# A nanobody against the RutC family protein BU371

The nanobody covers a patch of helices and neighboring loops on BU371, a RutC family protein from Gammaproteobacteria, where hydrophobic side chains lie among charged ones. All structures and binding outcomes here come from a prediction model, not from experiment.

Target sequence: MNHIIETKDAPKPIGPYSQALKIDNFIILSGQIPIDVISNQIPENIAEQTYLVLKNIKLILVHAKFQVHNIIKTTVFTTDLKKINIINEIYKKFFIDNKSNFPARSCVEVQKLPKNVKIEIEAMAFKK

Starting nanobody: QVQLVESGGGLVQAGGSLRLSCAASGFTISDGQVAWYRQAPGKEREWVAAIYLGDRFIKYADSVKGRFTISRDNAKNTVYLQMNSLKPEDTAVYYCYVLKERGYWGQGTQVTVSA

Backbone model:
Amino acid sequence: MNHIIETKDAPKPIGPYSQALKIDNFIILSGQIPIDVISNQIPENIAEQTYLVLKNIKLILVHAKFQVHNIIKTTVFTTDLKKINIINEIYKKFFIDNKSNFPARSCVEVQKLPKNVKIEIEAMAFKK
Amino acid sequence: QVQLVESGGGLVQAGGSLRLSCAASGFTISDGQVAWYRQAPGKEREWVAAIYLGDRFIKYADSVKGRFTISRDNAKNTVYLQMNSLKPEDTAVYYCYVLKERGYWGQGTQVTVSA
């Protein structure tokens, strides 16, 4: 049974997609962009953007009764792969702070992302 | 039980200063986004300042930039808002907000700035 997941604590969809879909013990999140739900702004630097993207993922997951450690796959889309060390610093800290192993990951450079952001991350999670 | 309790509000003349405190209990603030909001009579609640990822990212609304300073003391589990050069338009109820896995609000503290 598919359940649409939506929380006001994370950025509202800006297009024709759900924040996430839950199927039994499995959840798939739409790619999150670094909209700061506090200020409703998108910061310019990629480190701050990476933090906000991962925070938005956590807000959606916890609303759906998942934990960060349930994440099994992420896909990182960035417009600047030269900055991967900066992205990894924030990404690593996120999983460590949430007492999680690192999920499987794809990371690719793309020409452009919505709202001219520098990073977008989608996630999939599973719990028994 | 989670509580956020603001203090330090009051009446002050324009040009004066106040320091607001927000003490958290029932959870830690060190891993959250911490913010101050304010709401003037008849207006919507608006964001004022935020601090997150330790003290690495600090942001201010344009209306308070250069006058207000957000900080936190993780050992005391407390966040502060130092408000300098206060103006009558800063008059509002000020709310502490912590965004962790969801949002948590304080009860608010009144700041009144007289002309």

Numbering runs sequentially along each chain, without an antibody scheme. Every substitution is in the nanobody. Each mutant is compared with the parent sequence, the best design so far, and is discarded unless it scores higher.

## CDR2 and the helical face

The first mutant combines F57->H with K100->N. Nanobody F57 rests against target A47 and E48, while the backbone of CDR3 residue K100 hydrogen-bonds to target K55. The pair scores far below the parent sequence. The model finds no reliable placement, and the two effects cannot be separated.

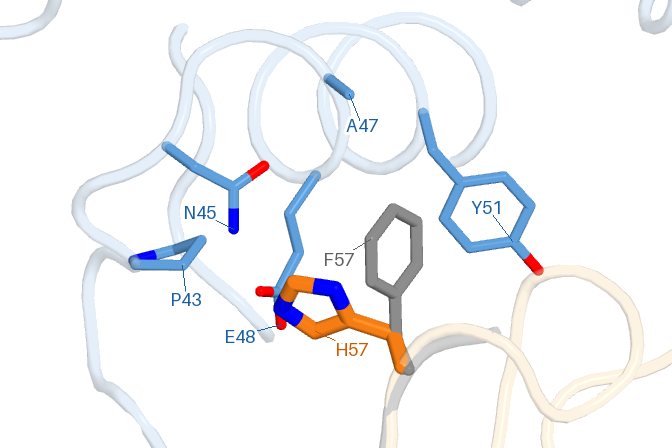
F57->H overlaid on the parent pose near target A47, E48 and Y51, with the old side chain gray, the new one orange and target residues blue. Dashes in these pictures mark polar contacts in a single prediction; the text counts only contacts that most of the models share.

L53->F enlarges a leucine that touches target Y51 and K93. Predicted binding is essentially unchanged, and the leucine stays. The ring also reaches target I90, so it appears to fit without a clear benefit.

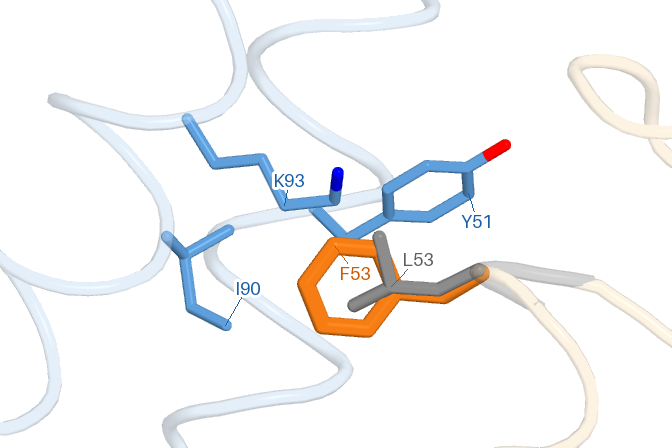
L53->F beside target Y51, I90 and K93.

Y52->R and L53->T come together. Nanobody Y52 hydrogen-bonds to target E48 and lies against E48, Y51 and L52, while L53 meets target Y51 and K93. The calculation strongly disfavors this mutant. No dependable pose emerges, perhaps because both substitutions remove hydrophobic surface.

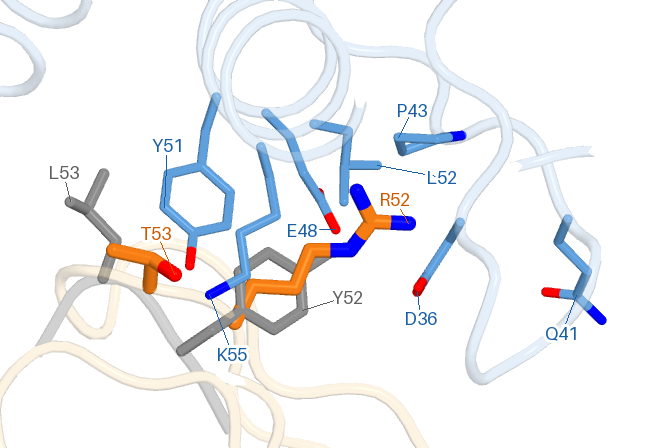
Y52->R and L53->T overlaid on the parent pose near target E48, Y51 and L52.

F57->N replaces the ring over target A47 and E48 with a small amide. By the model, this mutant is far less likely to bind. Its placement is uncertain, which suggests that a short polar group cannot stand in for the ring's broad nonpolar face.

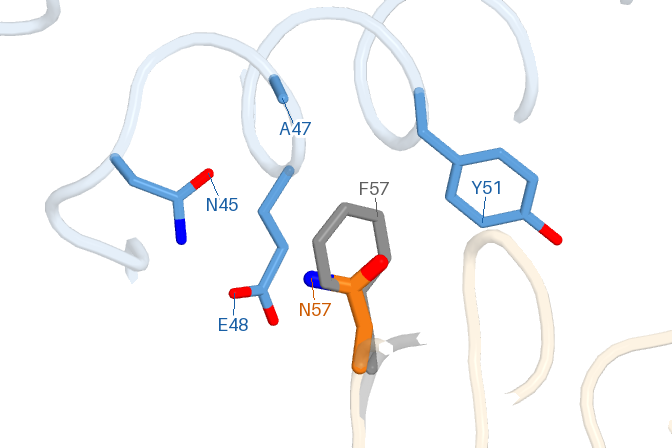
F57->N overlaid on the parent pose near target N45, A47, E48 and Y51.

L53->V and F57->I put beta-branched residues in place of the leucine at target Y51 and K93 and the ring at A47 and E48. Together they are predicted to diminish binding sharply, leaving no trustworthy pose. Both are smaller, so reach may matter as well as hydrophobicity, though neither can be blamed alone.

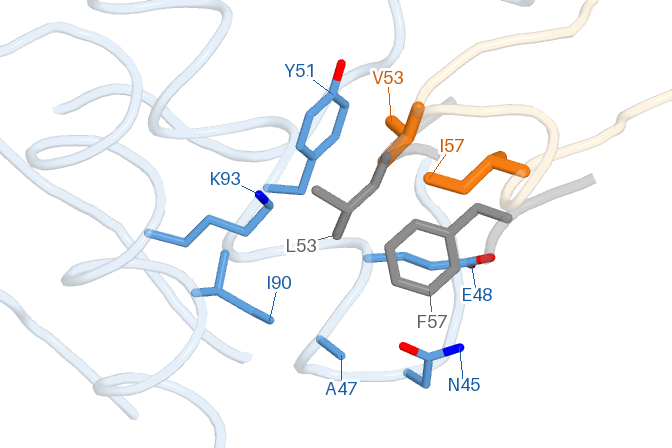
F57->I and L53->V near target A47, E48, Y51, I90 and K93.

## CDR1 and the framework at the target loop

Q33->Y alters a glutamine that hydrogen-bonds to target D36 and touches I38 and Y51. The mutant scores far below the parent sequence. The model cannot settle on a pose; a rigid ring may be too bulky here.

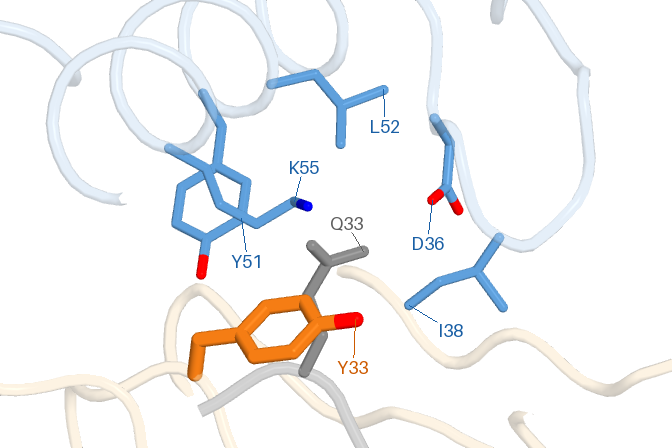
Q33->Y among target D36, I38, Y51 and K55.

Q33->R puts a positive charge on that same hydrogen-bonding partner of target D36. It is disfavored by the calculation. The arginine forms a salt bridge with D36 and touches target I38 and L52, but nanobody Y52 loses target E48 and nanobody Y37 no longer lies against I38. The long side chain probably disturbs its neighbors, and its charge may sit poorly near target K55.

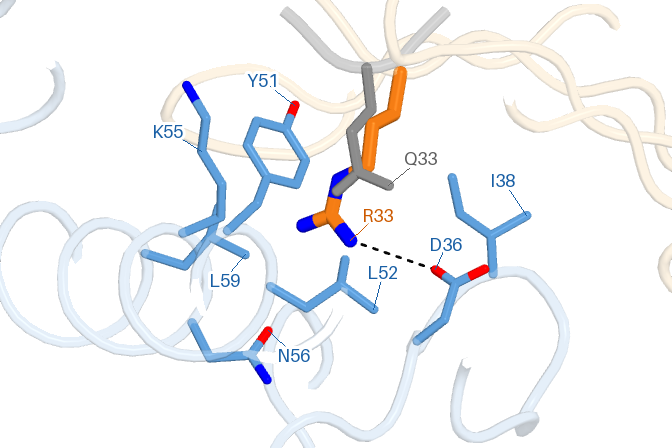
Q33->R among target D36, I38, L52 and K55.

A35->G removes a methyl group that touches target I38. The model rates this mutant less likely to bind. Glycine keeps no lasting contact with the target, and may leave a gap or loosen the nanobody's strand.

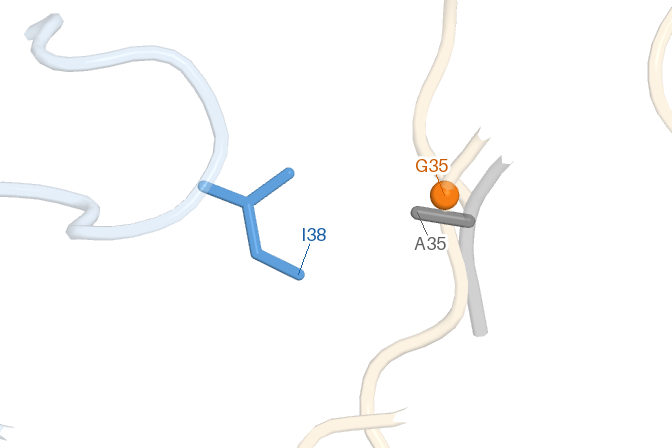
A35->G beside target I38.

## CDR3 and its surroundings

E101->Q neutralizes a glutamate lying against target V62. It scores below the parent sequence. The V62 contact survives, while nanobody Q33 loses its hydrogen bond to target D36 and F57 gains contact with target Y51. These distant shifts do not readily explain the result.

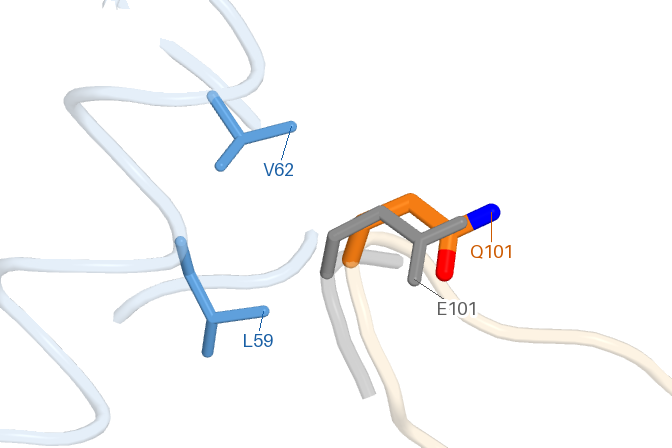
E101->Q near target L59 and V62.

G32->D accompanies Y97->W. The CDR1 glycine only grazes target Y51 and K55, and nanobody Y97 rests on target I38. The combination is predicted to diminish binding. W97 keeps I38, while D32 makes no persistent contact. Nanobody Y37 loses its hydrogen bond to the I38 backbone, and L99 trades contact with I38 for target K55. Nanobody D31 pairs with target K93 but also nears the like-charged target D97. Crowding around I38 is one possible cause, though neither substitution is tested alone.

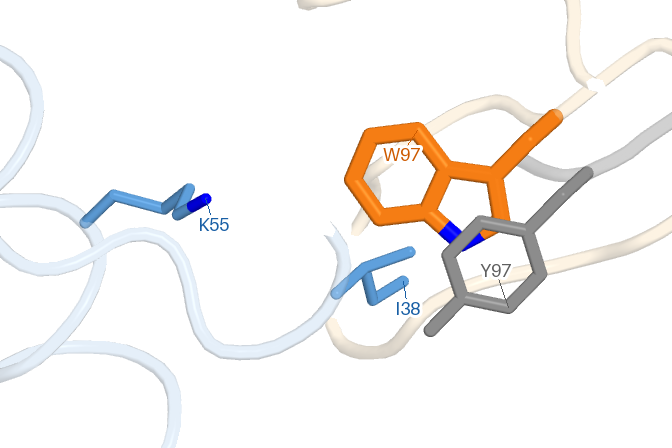
Y97->W with target I38 and K55.

G103->R adds a long side chain where glycine just brushes target D9. The calculation disfavors it. The arginine forms a salt bridge with D9 and a hydrogen bond to the target K8 backbone. However, nanobody Y52 leaves target E48 for D36, which loses its bond to nanobody Q33. The gain at the edge may not repay this central rearrangement.

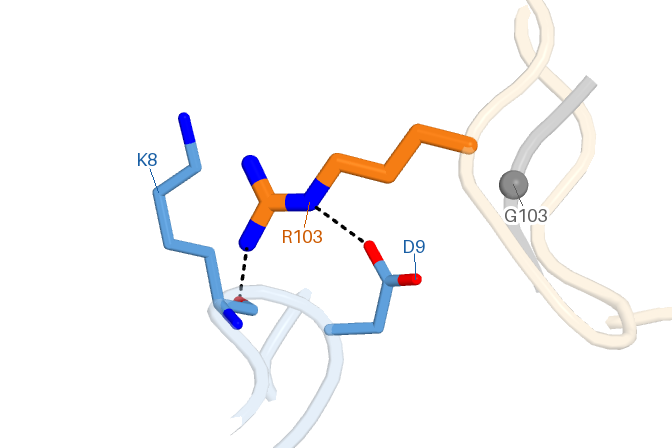
G103->R beside target K8 and D9.

## CDR1 and CDR2 around target Y51

Q33->L makes a hydrophobic residue of the glutamine that bonds to target D36 and touches I38 and Y51. This mutant is much less likely to bind, by the model. No convincing pose is found, plausibly because leucine cannot satisfy the charged groups nearby.

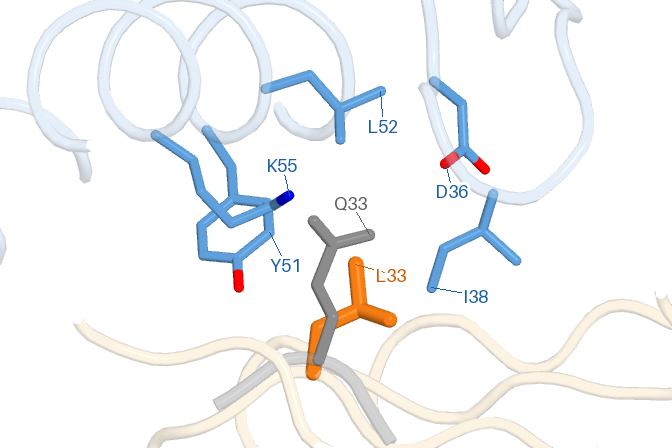
Q33->L among target D36, I38, Y51 and K55.

L53->F returns alongside F57->M, changing the leucine at target Y51 and K93 and the ring at A47 and E48. The pair scores above the parent sequence and replaces it. Nanobody F53 now spans target A47, E48, Y51 and I90, while M57 reaches target P43, E48 and L52. Nanobody Y52 moves its hydrogen bond from target E48 to D36, and Q33 lets go of D36 and I38. L53->F alone is neutral and F57->M is untested alone, so the gain may reflect joint repacking.

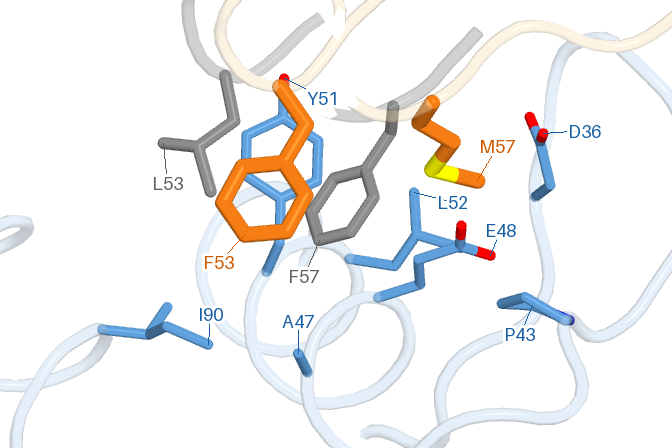
F57->M and L53->F near target P43, A47, E48, Y51, L52 and I90.

Q33->D shortens and charges a glutamine that now lies against target Y51 and K55. It is predicted to boost binding and is carried forward. The aspartate hydrogen-bonds to Y51 and forms a salt bridge with K55, which nanobody L99 now also leans against. A compact acid apparently complements this lysine and tyrosine in a way that the bulky, hydrophobic and positive residues tried in the earlier parent cannot.

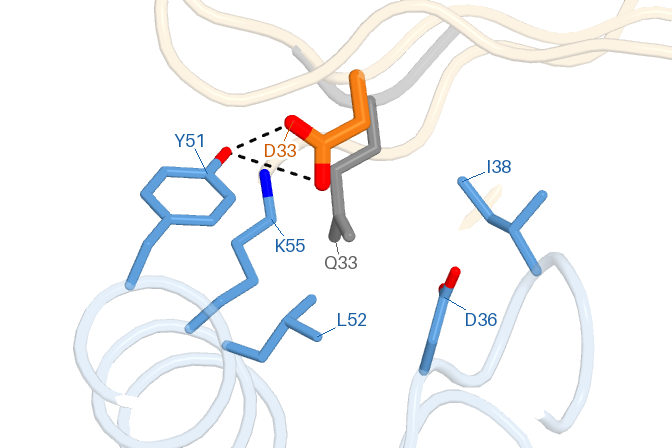
Q33->D near target D36, Y51 and K55.

M57->F restores the original ring where methionine touches target P43 and E48. The calculation favors this mutant, which becomes the parent sequence. F57 again covers target A47 and E48, and nanobody F53 leaves those residues to reach target K93 and F94. Nanobody A35 loses contact with target I38. The rings seem to divide the helical face between them, and methionine proves dispensable.

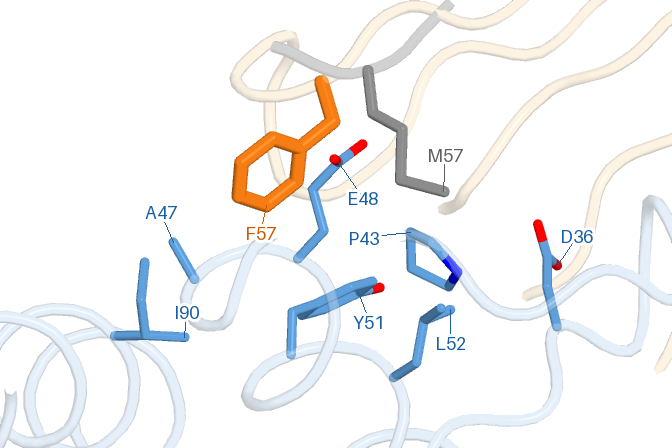
M57->F near target P43, A47, E48, Y51 and I90.

F57->Y adds a hydroxyl to the ring over target A47 and E48. It scores below the parent sequence. The tyrosine keeps only E48, nanobody F53 loses target K93 and F94, and nanobody R56 loses its salt bridge with target E89. Accommodating the polar tip probably shifts CDR2.

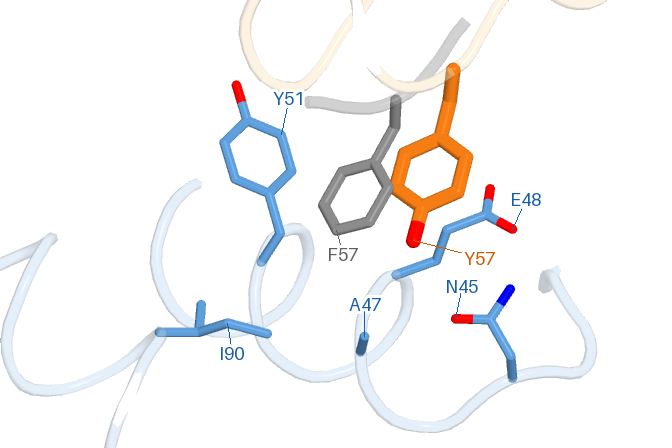
F57->Y near target N45, A47, E48, Y51 and I90.

## The interface as a whole

The best design differs from the start by Q33->D and L53->F. It scores far above the starting nanobody, with a confidently modelled interface.

Final nanobody: QVQLVESGGGLVQAGGSLRLSCAASGFTISDGDVAWYRQAPGKEREWVAAIYFGDRFIKYADSVKGRFTISRDNAKNTVYLQMNSLKPEDTAVYYCYVLKERGYWGQGTQVTVSA

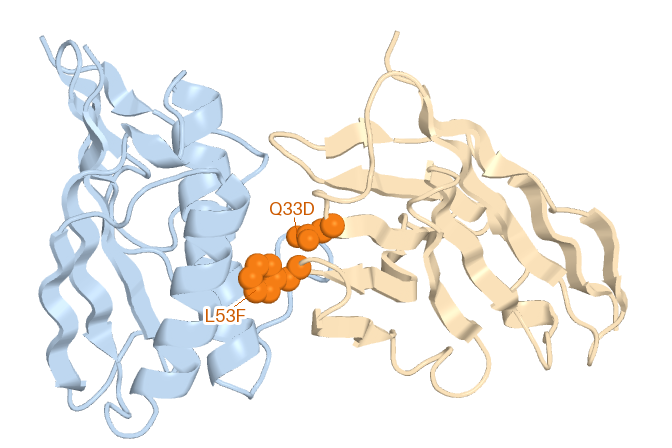
The final complex, with the target pale blue, the nanobody pale orange and side chains that differ from the start as orange spheres.

The predictions favor a short acid at nanobody position 33, facing target Y51 and K55. In CDR2 they favor F57 over target A47 and E48, Y52 bonding to target D36, and F53 against target Y51, I90, K93 and F94, although F53 brings no gain alone. Nanobody R56 and K59 supply positive partners for target E89 and E48. Nanobody Y37, W47, Y97 and L99 enclose target I38 with hydrophobic surface, and A35 and E101 are best retained.

The predictions argue against bulky, hydrophobic or positive residues at position 33, small or polar ones at 57, and new salt bridges that come at the expense of existing central contacts.